The starting design is an antibody Fv of 231 residues, and it has no well-defined position on its target, a peptidylprolyl isomerase from Paramormyrops kingsleyae. All structures and shifts in binding described here are computed, and none has been checked by measurement.

Target: DTVVLQDLALGEGRGVERGDSLEVSYTGYLLQNHVFDSTHGRGKPLRLRLGAGKAVKGLEEGILGLQKGGRRLLVVPPCLGYGSQGIPNLVPANSTLIFETSIGLESTSISILHFIHLLDAFIQSILW

Starting design: VH: EVQLVQSGAEVKKPGESLKISCKGSGYDFAKKPVGWVRQMPGKGLEWMGIIKALYNLIRYSPSFQGQVTISADKSISTAYLQWSSLKASDTAMYYCARTTSNPTTLALWGRGTLVTVSS VL: QSVLTQPPSVSGAPGQRVTISCTGSSSNIGGGSEVHWYQQLPGTAPKLLIYGNNKRPSGVPDRFSGSKSGTSASLAITGLQAEDEADYYCQSNEDNYGPDLVFGTGTKVTVL

The predicted pose of the binder on its target:
Amino acid sequence: DTVVLQDLALGEGRGVERGDSLEVSYTGYLLQNHVFDSTHGRGKPLRLRLGAGKAVKGLEEGILGLQKGGRRLLVVPPCLGYGSQGIPNLVPANSTLIFETSIGLESTSISILHFIHLLDAFIQSILW
Amino acid sequence: EVQLVQSGAEVKKPGESLKISCKGSGYDFAKKPVGWVRQMPGKGLEWMGIIKALYNLIRYSPSFQGQVTISADKSISTAYLQWSSLKASDTAMYYCARTTSNPTTLALWGRGTLVTVSS
Amino acid sequence: QSVLTQPPSVSGAPGQRVTISCTGSSSNIGGGSEVHWYQQLPGTAPKLLIYGNNKRPSGVPDRFSGSKSGTSASLAITGLQAEDEADYYCQSNEDNYGPDLVFGTGTKVTVL
């Protein structure tokens, strides 16, 4: 099982590598465009060391190579997300997760919701 | 050796529940969608819906949305079709079919499960 | 949802050519969706006969051919043989972001 990724915007410089300590901004969606988590709502990025298991495996794997200033869409299968257990009342069992991700504090969290209808066919074509 | 093996024929009464299965072998089950197709006695093929187990991604035909449940258990390479309350009009042959890399092409078919619903 | 329309039956003598039409709409075949064909011999499961409008899987004789134009598709069988007596279904999909499949109404081919 692997994470599907699509760079929405390319950044510059050295991409994220295993073992890096970094800050990640993200919004997480279920397939029905329902937001289940977002660093933007909490007002600060997630700090993590890649490989330490602080984020779901698919998020950690999916941001490898992501550059500062870049934005990346991730599609995470359940086995690399919250699995068959999910999160009660938040993430159903066997949920595929979509993350929009960037490095550091992104003050311009564009609302992917404005474009999600235009991207829906793209996401479906990737998954099927 | 690539095959789809469907569960055996069922004889049921109206109002009973039923879950029939389709086990895929010889390929990476989770990565290839499995579709369900109904054929009522003497009638043509009807698409019911499709699942890609890797993402638990399911689409239903509008005619079957809310009427059946499609699911899969990738740990045992099995797709399921399920009714909570059978009707006599559910009497039919039910095929599972796996796509190619193109999710609109049904290349591999099971032998079918005959479901008979009568009082 | 649109239905793909096929003639209920066609017939021919051994050695002859028969064709089966498959008429869709702008929402499926006319929108660029591909057409596939299945053969269902009596008492058996369907078998993929033609895919991608005109391609034959391994093992399907070249006397079976498919084509697509506009909102319609056609299956041709040349050199008709007794074992070709079966039901034939076209299948396409809605021109949208999902695999929303659409089957034809089916055509019985009779060999006289």

Binder residues carry H: for the heavy chain or L: for the light chain, and target residues have no prefix. Numbering runs sequentially along each chain instead of following an antibody scheme.

## Variant 1

The change is Y to W at position H:55, in CDR-H2. With the starting pose unsettled, the tyrosine has no contacts to assign. The tryptophan variant is predicted to show stronger binding than the starting design, and it becomes the current lead.

H:W55 lies against V4, V75, P77 and L127. Its backbone hydrogen-bonds to T96, and it also bonds to the backbone of L127. The broad indole probably spans this hydrophobic patch well enough to anchor the loop.

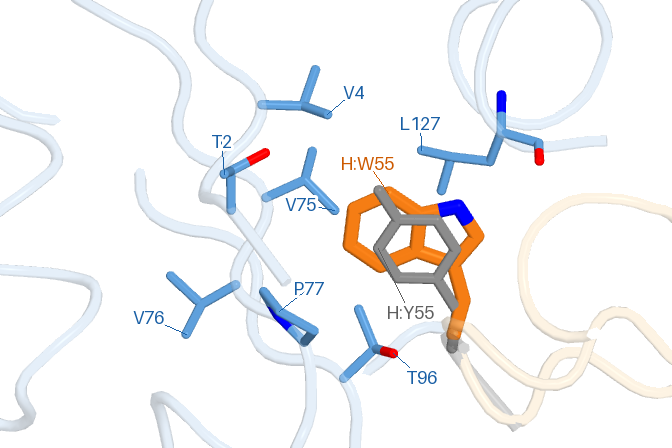
Y to W at H:55 among V4, V75, P77, T96 and L127, with the old side chain gray, the new one orange and target residues blue. Dashes in these pictures mark polar contacts in a single prediction; only those that persist from model to model count as bonds in the text.

## Variant 2

P to F at position H:33 replaces a CDR-H1 proline that rests against W128, the target's last residue. Carrying this change, the binder is predicted to be greatly impaired relative to the current lead.

No reliable pose remains. Phenylalanine may be too bulky beside W128, or the loop may need proline's rigidity.

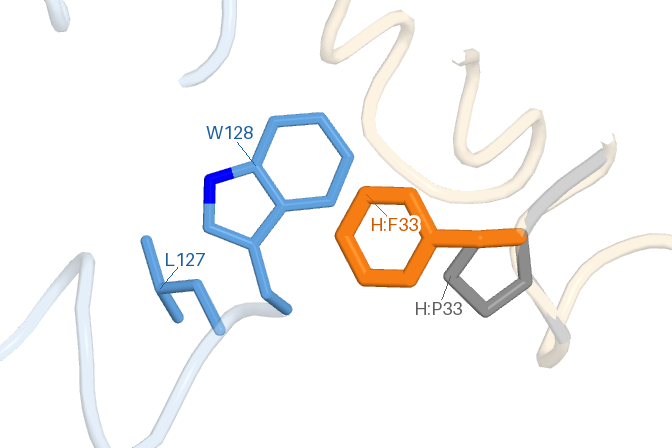
P to F at H:33, overlaid on the earlier pose near L127 and W128.

## Variant 3

Two CDR-H2 changes come together: L to Y at position H:54 and L to I at position H:57. H:L54 touches D1, while H:L57 touches I123, L127 and W128. The pair yields a much tighter binder in the model, and both changes enter the current lead.

H:Y54 keeps D1, reaches P77 and hydrogen-bonds to the backbone of T2. H:I57 retains L127 and W128. Elsewhere, L:Y97 picks up A121, while hydrogen bonds from H:K52 to the W128 backbone and from the L:G98 backbone to Q124 disappear. The tyrosine's added reach is a plausible explanation, but neither change is tested alone.

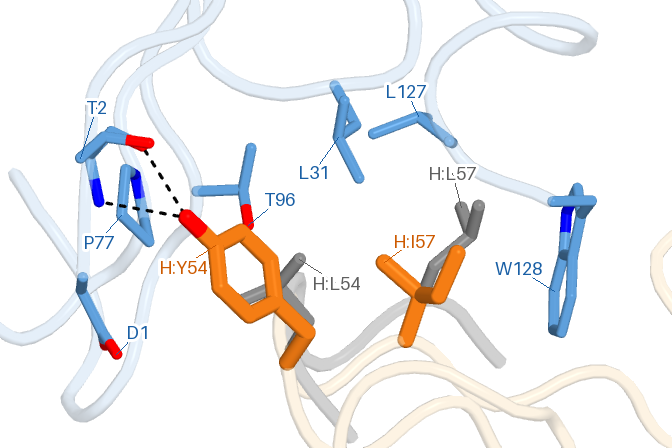
L to Y at H:54 and L to I at H:57, with D1, T2, P77, L127 and W128.

## Variant 4

P to L at position H:103, in CDR-H3, accompanies G to T at position L:98, in CDR-L3. The proline contacts W128, and the glycine has no lasting partner. Against the current lead, the predicted advantage goes to the lead by a wide margin.

The binder's placement becomes uncertain. Proline and glycine both shape loop backbones, so either replacement could distort the site.

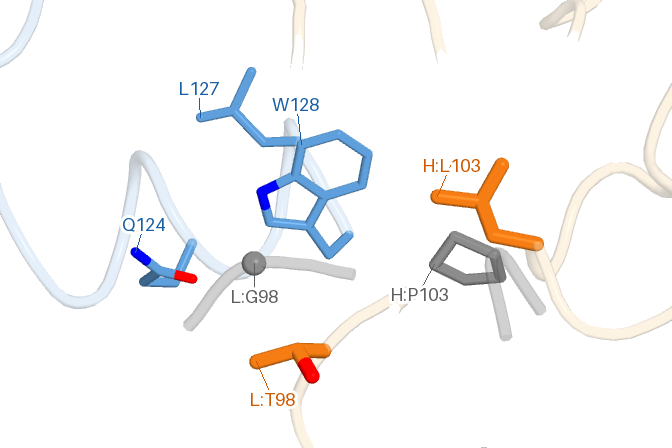
P to L at H:103 and G to T at L:98, near Q124, L127 and W128.

## Variant 5

CDR-L3 takes Y to H at position L:97 and P to S at position L:99. The tyrosine leans on A121 and Q124, the proline on W128. This variant is expected to bind far more weakly than the current lead.

It finds no settled pose. Serine may give up both a nonpolar surface for W128 and some loop stiffness, though the histidine could also contribute.

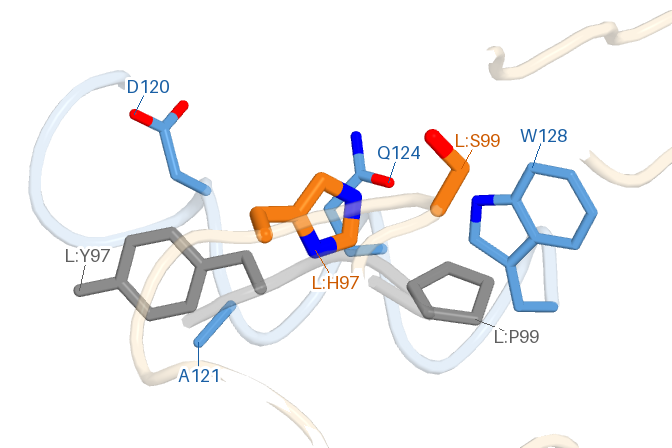
Y to H at L:97 and P to S at L:99, overlaid on the earlier pose beside A121, Q124 and W128.

## Variant 6

W to L at position H:55 replaces a residue that now contacts V4, V75, V76, P77, T96 and L127. With leucine, the binder is computed to be severely impaired relative to the current lead.

H:L55 keeps V75, P77, L127 and the backbone bond to T96, but loses V4, V76 and the hydrogen bond to L127. H:K52 also stops packing against L127. Hydrophobicity alone seems insufficient here, since leucine has neither the indole's breadth nor its NH donor.

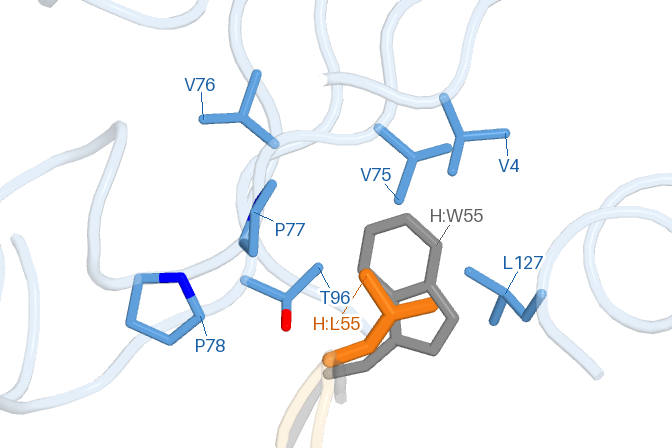
W to L at H:55, surrounded by V4, V75, V76, P77, T96 and L127.

## Variant 7

The changes are Y to N at position H:54 and P to Y at position L:99. H:Y54 touches D1 and P77 and bonds to the T2 backbone, while L:P99 meets W128. Together they yield a far looser predicted binder than the current lead.

The complex has no dependable arrangement. Asparagine may be too short to stand in for the ring, and the new tyrosine may crowd W128.

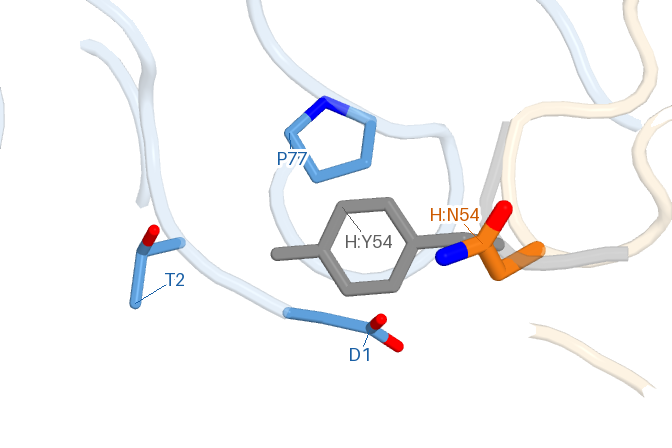
Y to N at H:54, with D1, T2 and P77.

## Variant 8

I to D at position H:50 is paired with Y to F at position H:54. The isoleucine sits against W128, and the tyrosine engages D1, T2 and P77. In modelled binding, the current lead has a large advantage over this variant.

No clear pose emerges. Aspartate beside W128 would probably bury a charge, while phenylalanine lacks the hydroxyl that likely bonds to T2. Their costs cannot be separated.

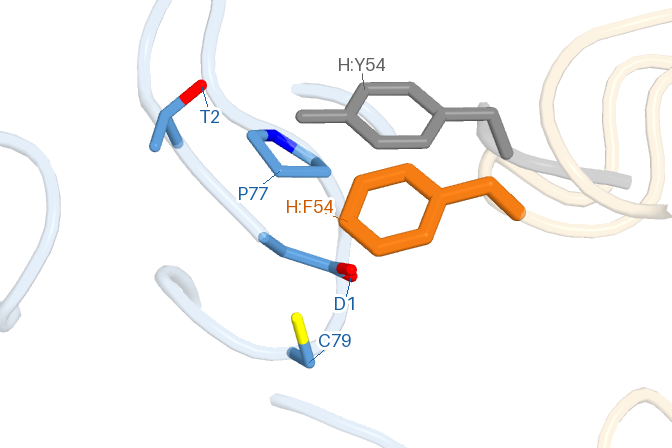
Y to F at H:54, overlaid on the earlier pose near D1, T2, P77 and C79.

## Variant 9

N to L at position H:56 replaces an asparagine that touches N94 and hydrogen-bonds to its backbone. The leucine variant is predicted to show weaker binding than the current lead.

H:L56 still touches N94, but the hydrogen bond is gone. The two side chains are similar in size, which suggests that the polar amide is what suits this target loop.

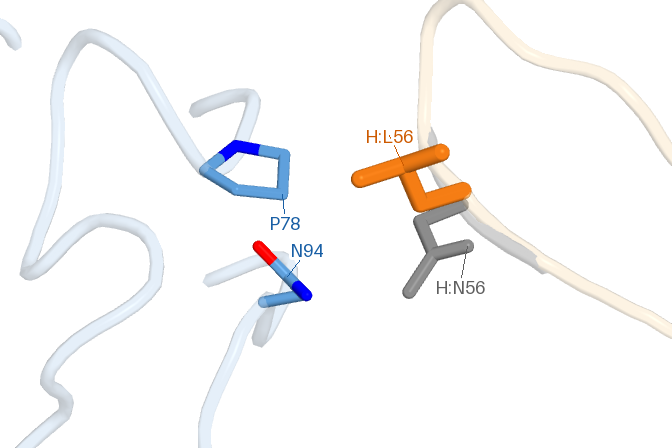
N to L at H:56, beside P78 and N94.

## Variant 10

I to T at position H:57 alters a side chain that lies against L127 and W128. Carrying threonine, the binder is expected to be impaired relative to the current lead.

H:T57 keeps both neighbours and bonds to the L127 backbone. However, H:K52 and H:W55 lose their own bonds to that backbone, H:K52 no longer packs against L127, and H:W55 bonds to the I126 backbone instead. The hydroxyl seems to compete with an existing network while offering less nonpolar surface.

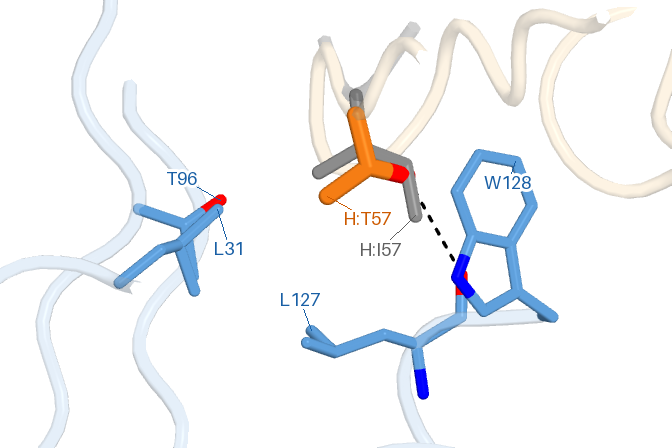
I to T at H:57, with L31, T96, L127 and W128.

## Variant 11

This variant combines Y to F at position H:54, W to I at position H:55 and R to F at position H:59. The tyrosine engages D1, T2 and P77, the tryptophan covers the patch around V75, and the arginine flanks W128. The set yields a much looser binder than the current lead in the model.

The pose shifts. H:F54 has no stable contact, H:I55 reaches only V4, and H:F59 meets L31, Q32 and W128. H:N56 trades its bond to N94 for one to D1, while H:P62 reaches Q32 and H:Q65 bonds to the A93 backbone. These new contacts apparently cannot make up for the lost hold on the hydrophobic patch.

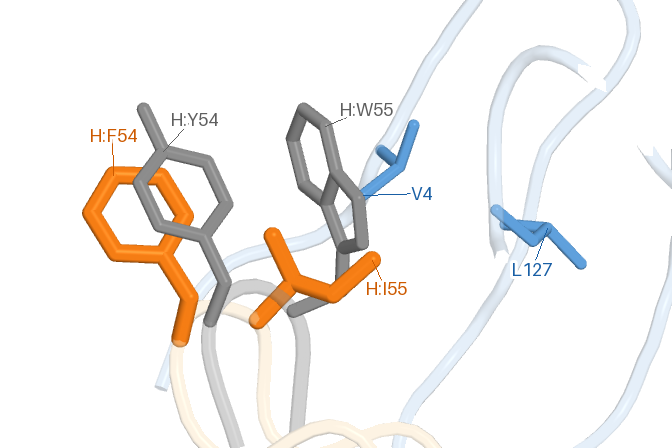
Y to F at H:54 and W to I at H:55 near V4 and L127, with the old binder overlaid on the new pose.

## Variant 12

The changes are K to H at position H:52, Y to H at position H:54 and R to I at position H:59. The lysine bonds to the L127 backbone and lies along L127 and W128. The tyrosine meets D1, T2 and P77, and the arginine meets W128. Compared for predicted binding, the current lead comes out far ahead.

The variant cannot be placed reliably. Its shorter side chains may fail to reach the target's two ends, though no single change can be blamed.

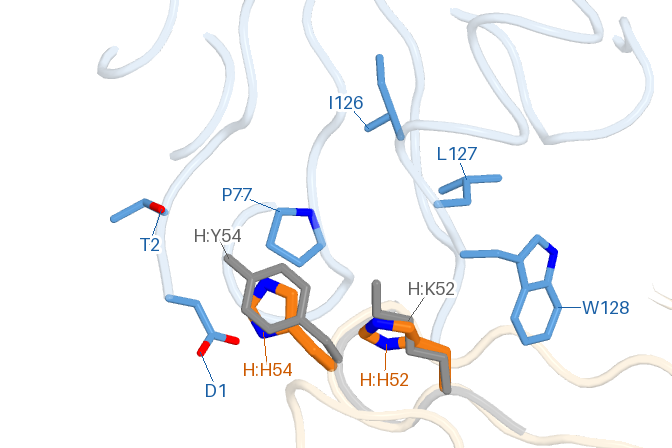
K to H at H:52 and Y to H at H:54, overlaid on the earlier pose with D1, T2, P77, L127 and W128.

## Variant 13

CDR-H2 takes N to F at position H:56, I to Y at position H:57 and R to W at position H:59. The asparagine bonds to N94, the isoleucine touches L127 and W128, and the arginine touches W128. This variant is expected to show far weaker binding than the current lead.

Its position on the target is unresolved. Three large rings so close together probably overfill the space, and the amide that bonds to N94 is removed as well.

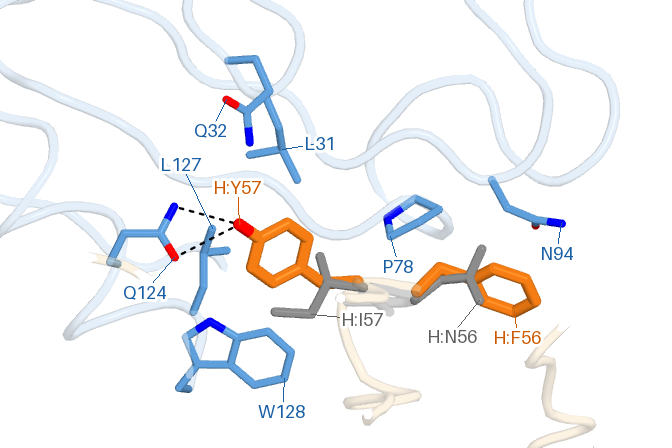
N to F at H:56 and I to Y at H:57, near L31, N94, L127 and W128.

## Variant 14

K to E at position H:52 and Y to E at position H:54 come with I to V at position H:57. The lysine and isoleucine both contact L127 and W128, and the tyrosine contacts D1, T2 and P77. With these changes, the binder is predicted to be heavily impaired relative to the current lead.

No convincing pose is found. The glutamates may be repelled by D1 and by the backbone oxygens at the target's C-terminus, while valine offers less packing surface.

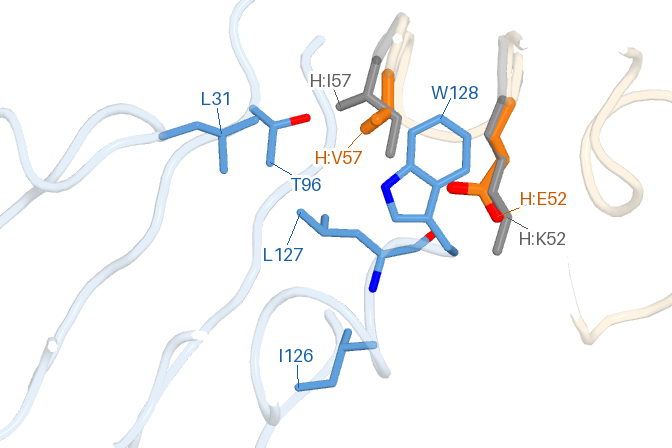
K to E at H:52 and I to V at H:57, overlaid on the earlier pose beside I126, L127 and W128.

## Variant 15

I to A at position H:51 joins Y to K at position L:97 and G to L at position L:98. The isoleucine only grazes W128, the tyrosine rests on A121 and Q124, and the glycine has no regular partner. The combination yields a tighter predicted binder, and all three changes pass into the current lead.

H:A51 remains at the fringe of W128, L:K97 makes no persistent contact, and L:L98 now lies against Q124. H:K52 loses its packing against L127. Leucine may suit the helix at Q124 better than the neighbouring tyrosine does, but the contacts do not clearly explain the gain, and no change is isolated.

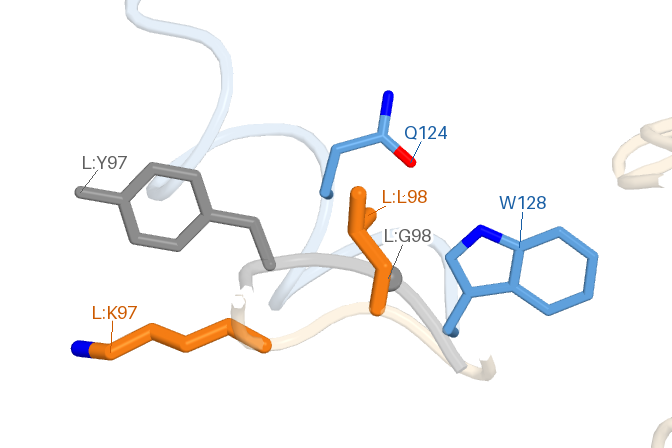
Y to K at L:97 and G to L at L:98 near Q124 and W128, with the old binder overlaid on the new pose.

## Variant 16

The changes are P to Y at position H:33, Y to R at position H:54 and N to H at position H:56. The proline touches W128, the tyrosine engages D1, T2 and P77, and the asparagine bonds to the N94 backbone. In computed binding, the advantage lies strongly with the current lead.

The pose becomes indeterminate. As with phenylalanine in variant 2, an aromatic ring at H:33 may crowd W128, although the other changes also disturb hydrogen-bonding positions.

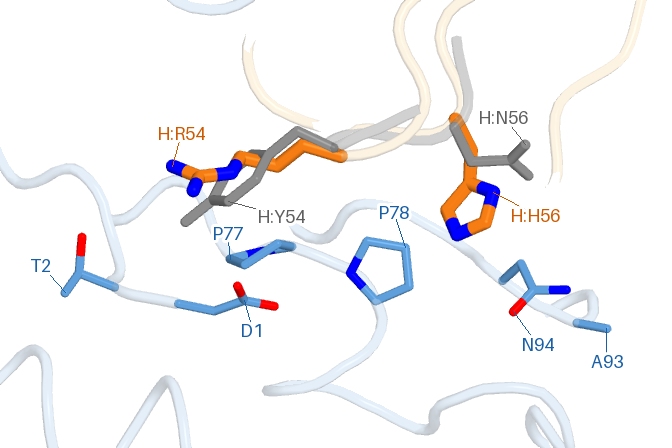
Y to R at H:54 and N to H at H:56, overlaid on the earlier pose with D1, T2, P77 and N94.

## Variant 17

P to W at position H:103 replaces the CDR-H3 proline that sits against W128. The tryptophan variant is predicted to bind much more weakly than the current lead.

H:W103 still touches W128, so the contacts do not account for the drop. Proline may hold the loop in a favourable shape, which would also fit the result with leucine in variant 4.

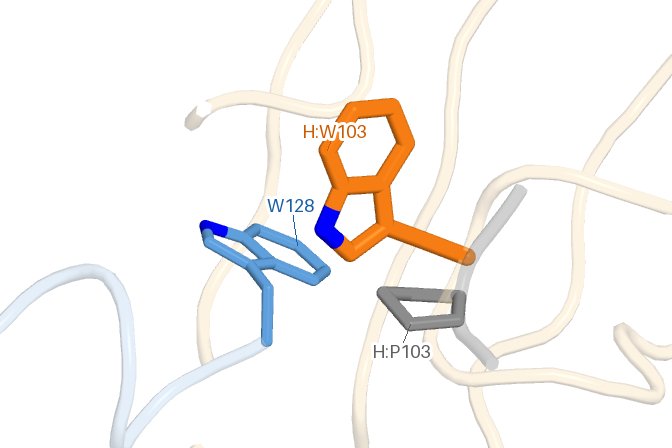
P to W at H:103, beside W128.

## The resulting design

Variant 15 is the best design overall, with a well-defined modelled interface and far better predicted binding than the start. It carries H:W55 from variant 1, H:Y54 and H:I57 from variant 3, and its own H:A51, L:K97 and L:L98.

Final design: VH: EVQLVQSGAEVKKPGESLKISCKGSGYDFAKKPVGWVRQMPGKGLEWMGIAKAYWNIIRYSPSFQGQVTISADKSISTAYLQWSSLKASDTAMYYCARTTSNPTTLALWGRGTLVTVSS VL: QSVLTQPPSVSGAPGQRVTISCTGSSSNIGGGSEVHWYQQLPGTAPKLLIYGNNKRPSGVPDRFSGSKSGTSASLAITGLQAEDEADYYCQSNEDNKLPDLVFGTGTKVTVL

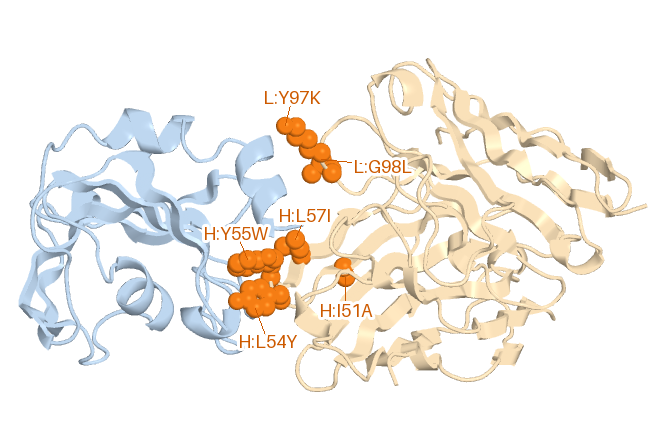
The whole final complex, with the target pale blue, the binder pale orange and side chains that differ from the start as orange spheres.

## What this target wants

The predictions favor an interface centred on CDR-H2. The clearest preference is tryptophan at H:55, which covers V4, V75, V76 and P77 and bonds to T96 and L127. Both tyrosine and leucine do worse there. Single changes also support an amide at H:56 for the N94 backbone and a nonpolar side chain at H:57 against L127 and W128. Tyrosine appears to suit H:54, offering a ring for P77 and a hydrogen bond to T2, though it is only tested in combinations.

W128 is the other focus. It is surrounded by compact prolines at H:33, H:103 and L:99, by nonpolar H:I50, and by long side chains at H:K52 and H:R59, with the lysine also bonding to the L127 backbone. At the edges, L:L98 meets Q124 and framework H:K74 forms a salt bridge with D1.

The predictions argue against replacing the prolines at H:33 or H:103 with aromatics, shrinking H:55, removing the H:56 amide or adding a competing hydroxyl at H:57. Less directly, the combined changes also disfavor acidic residues at H:50, H:52 and H:54, and a cluster of added rings at H:56, H:57 and H:59.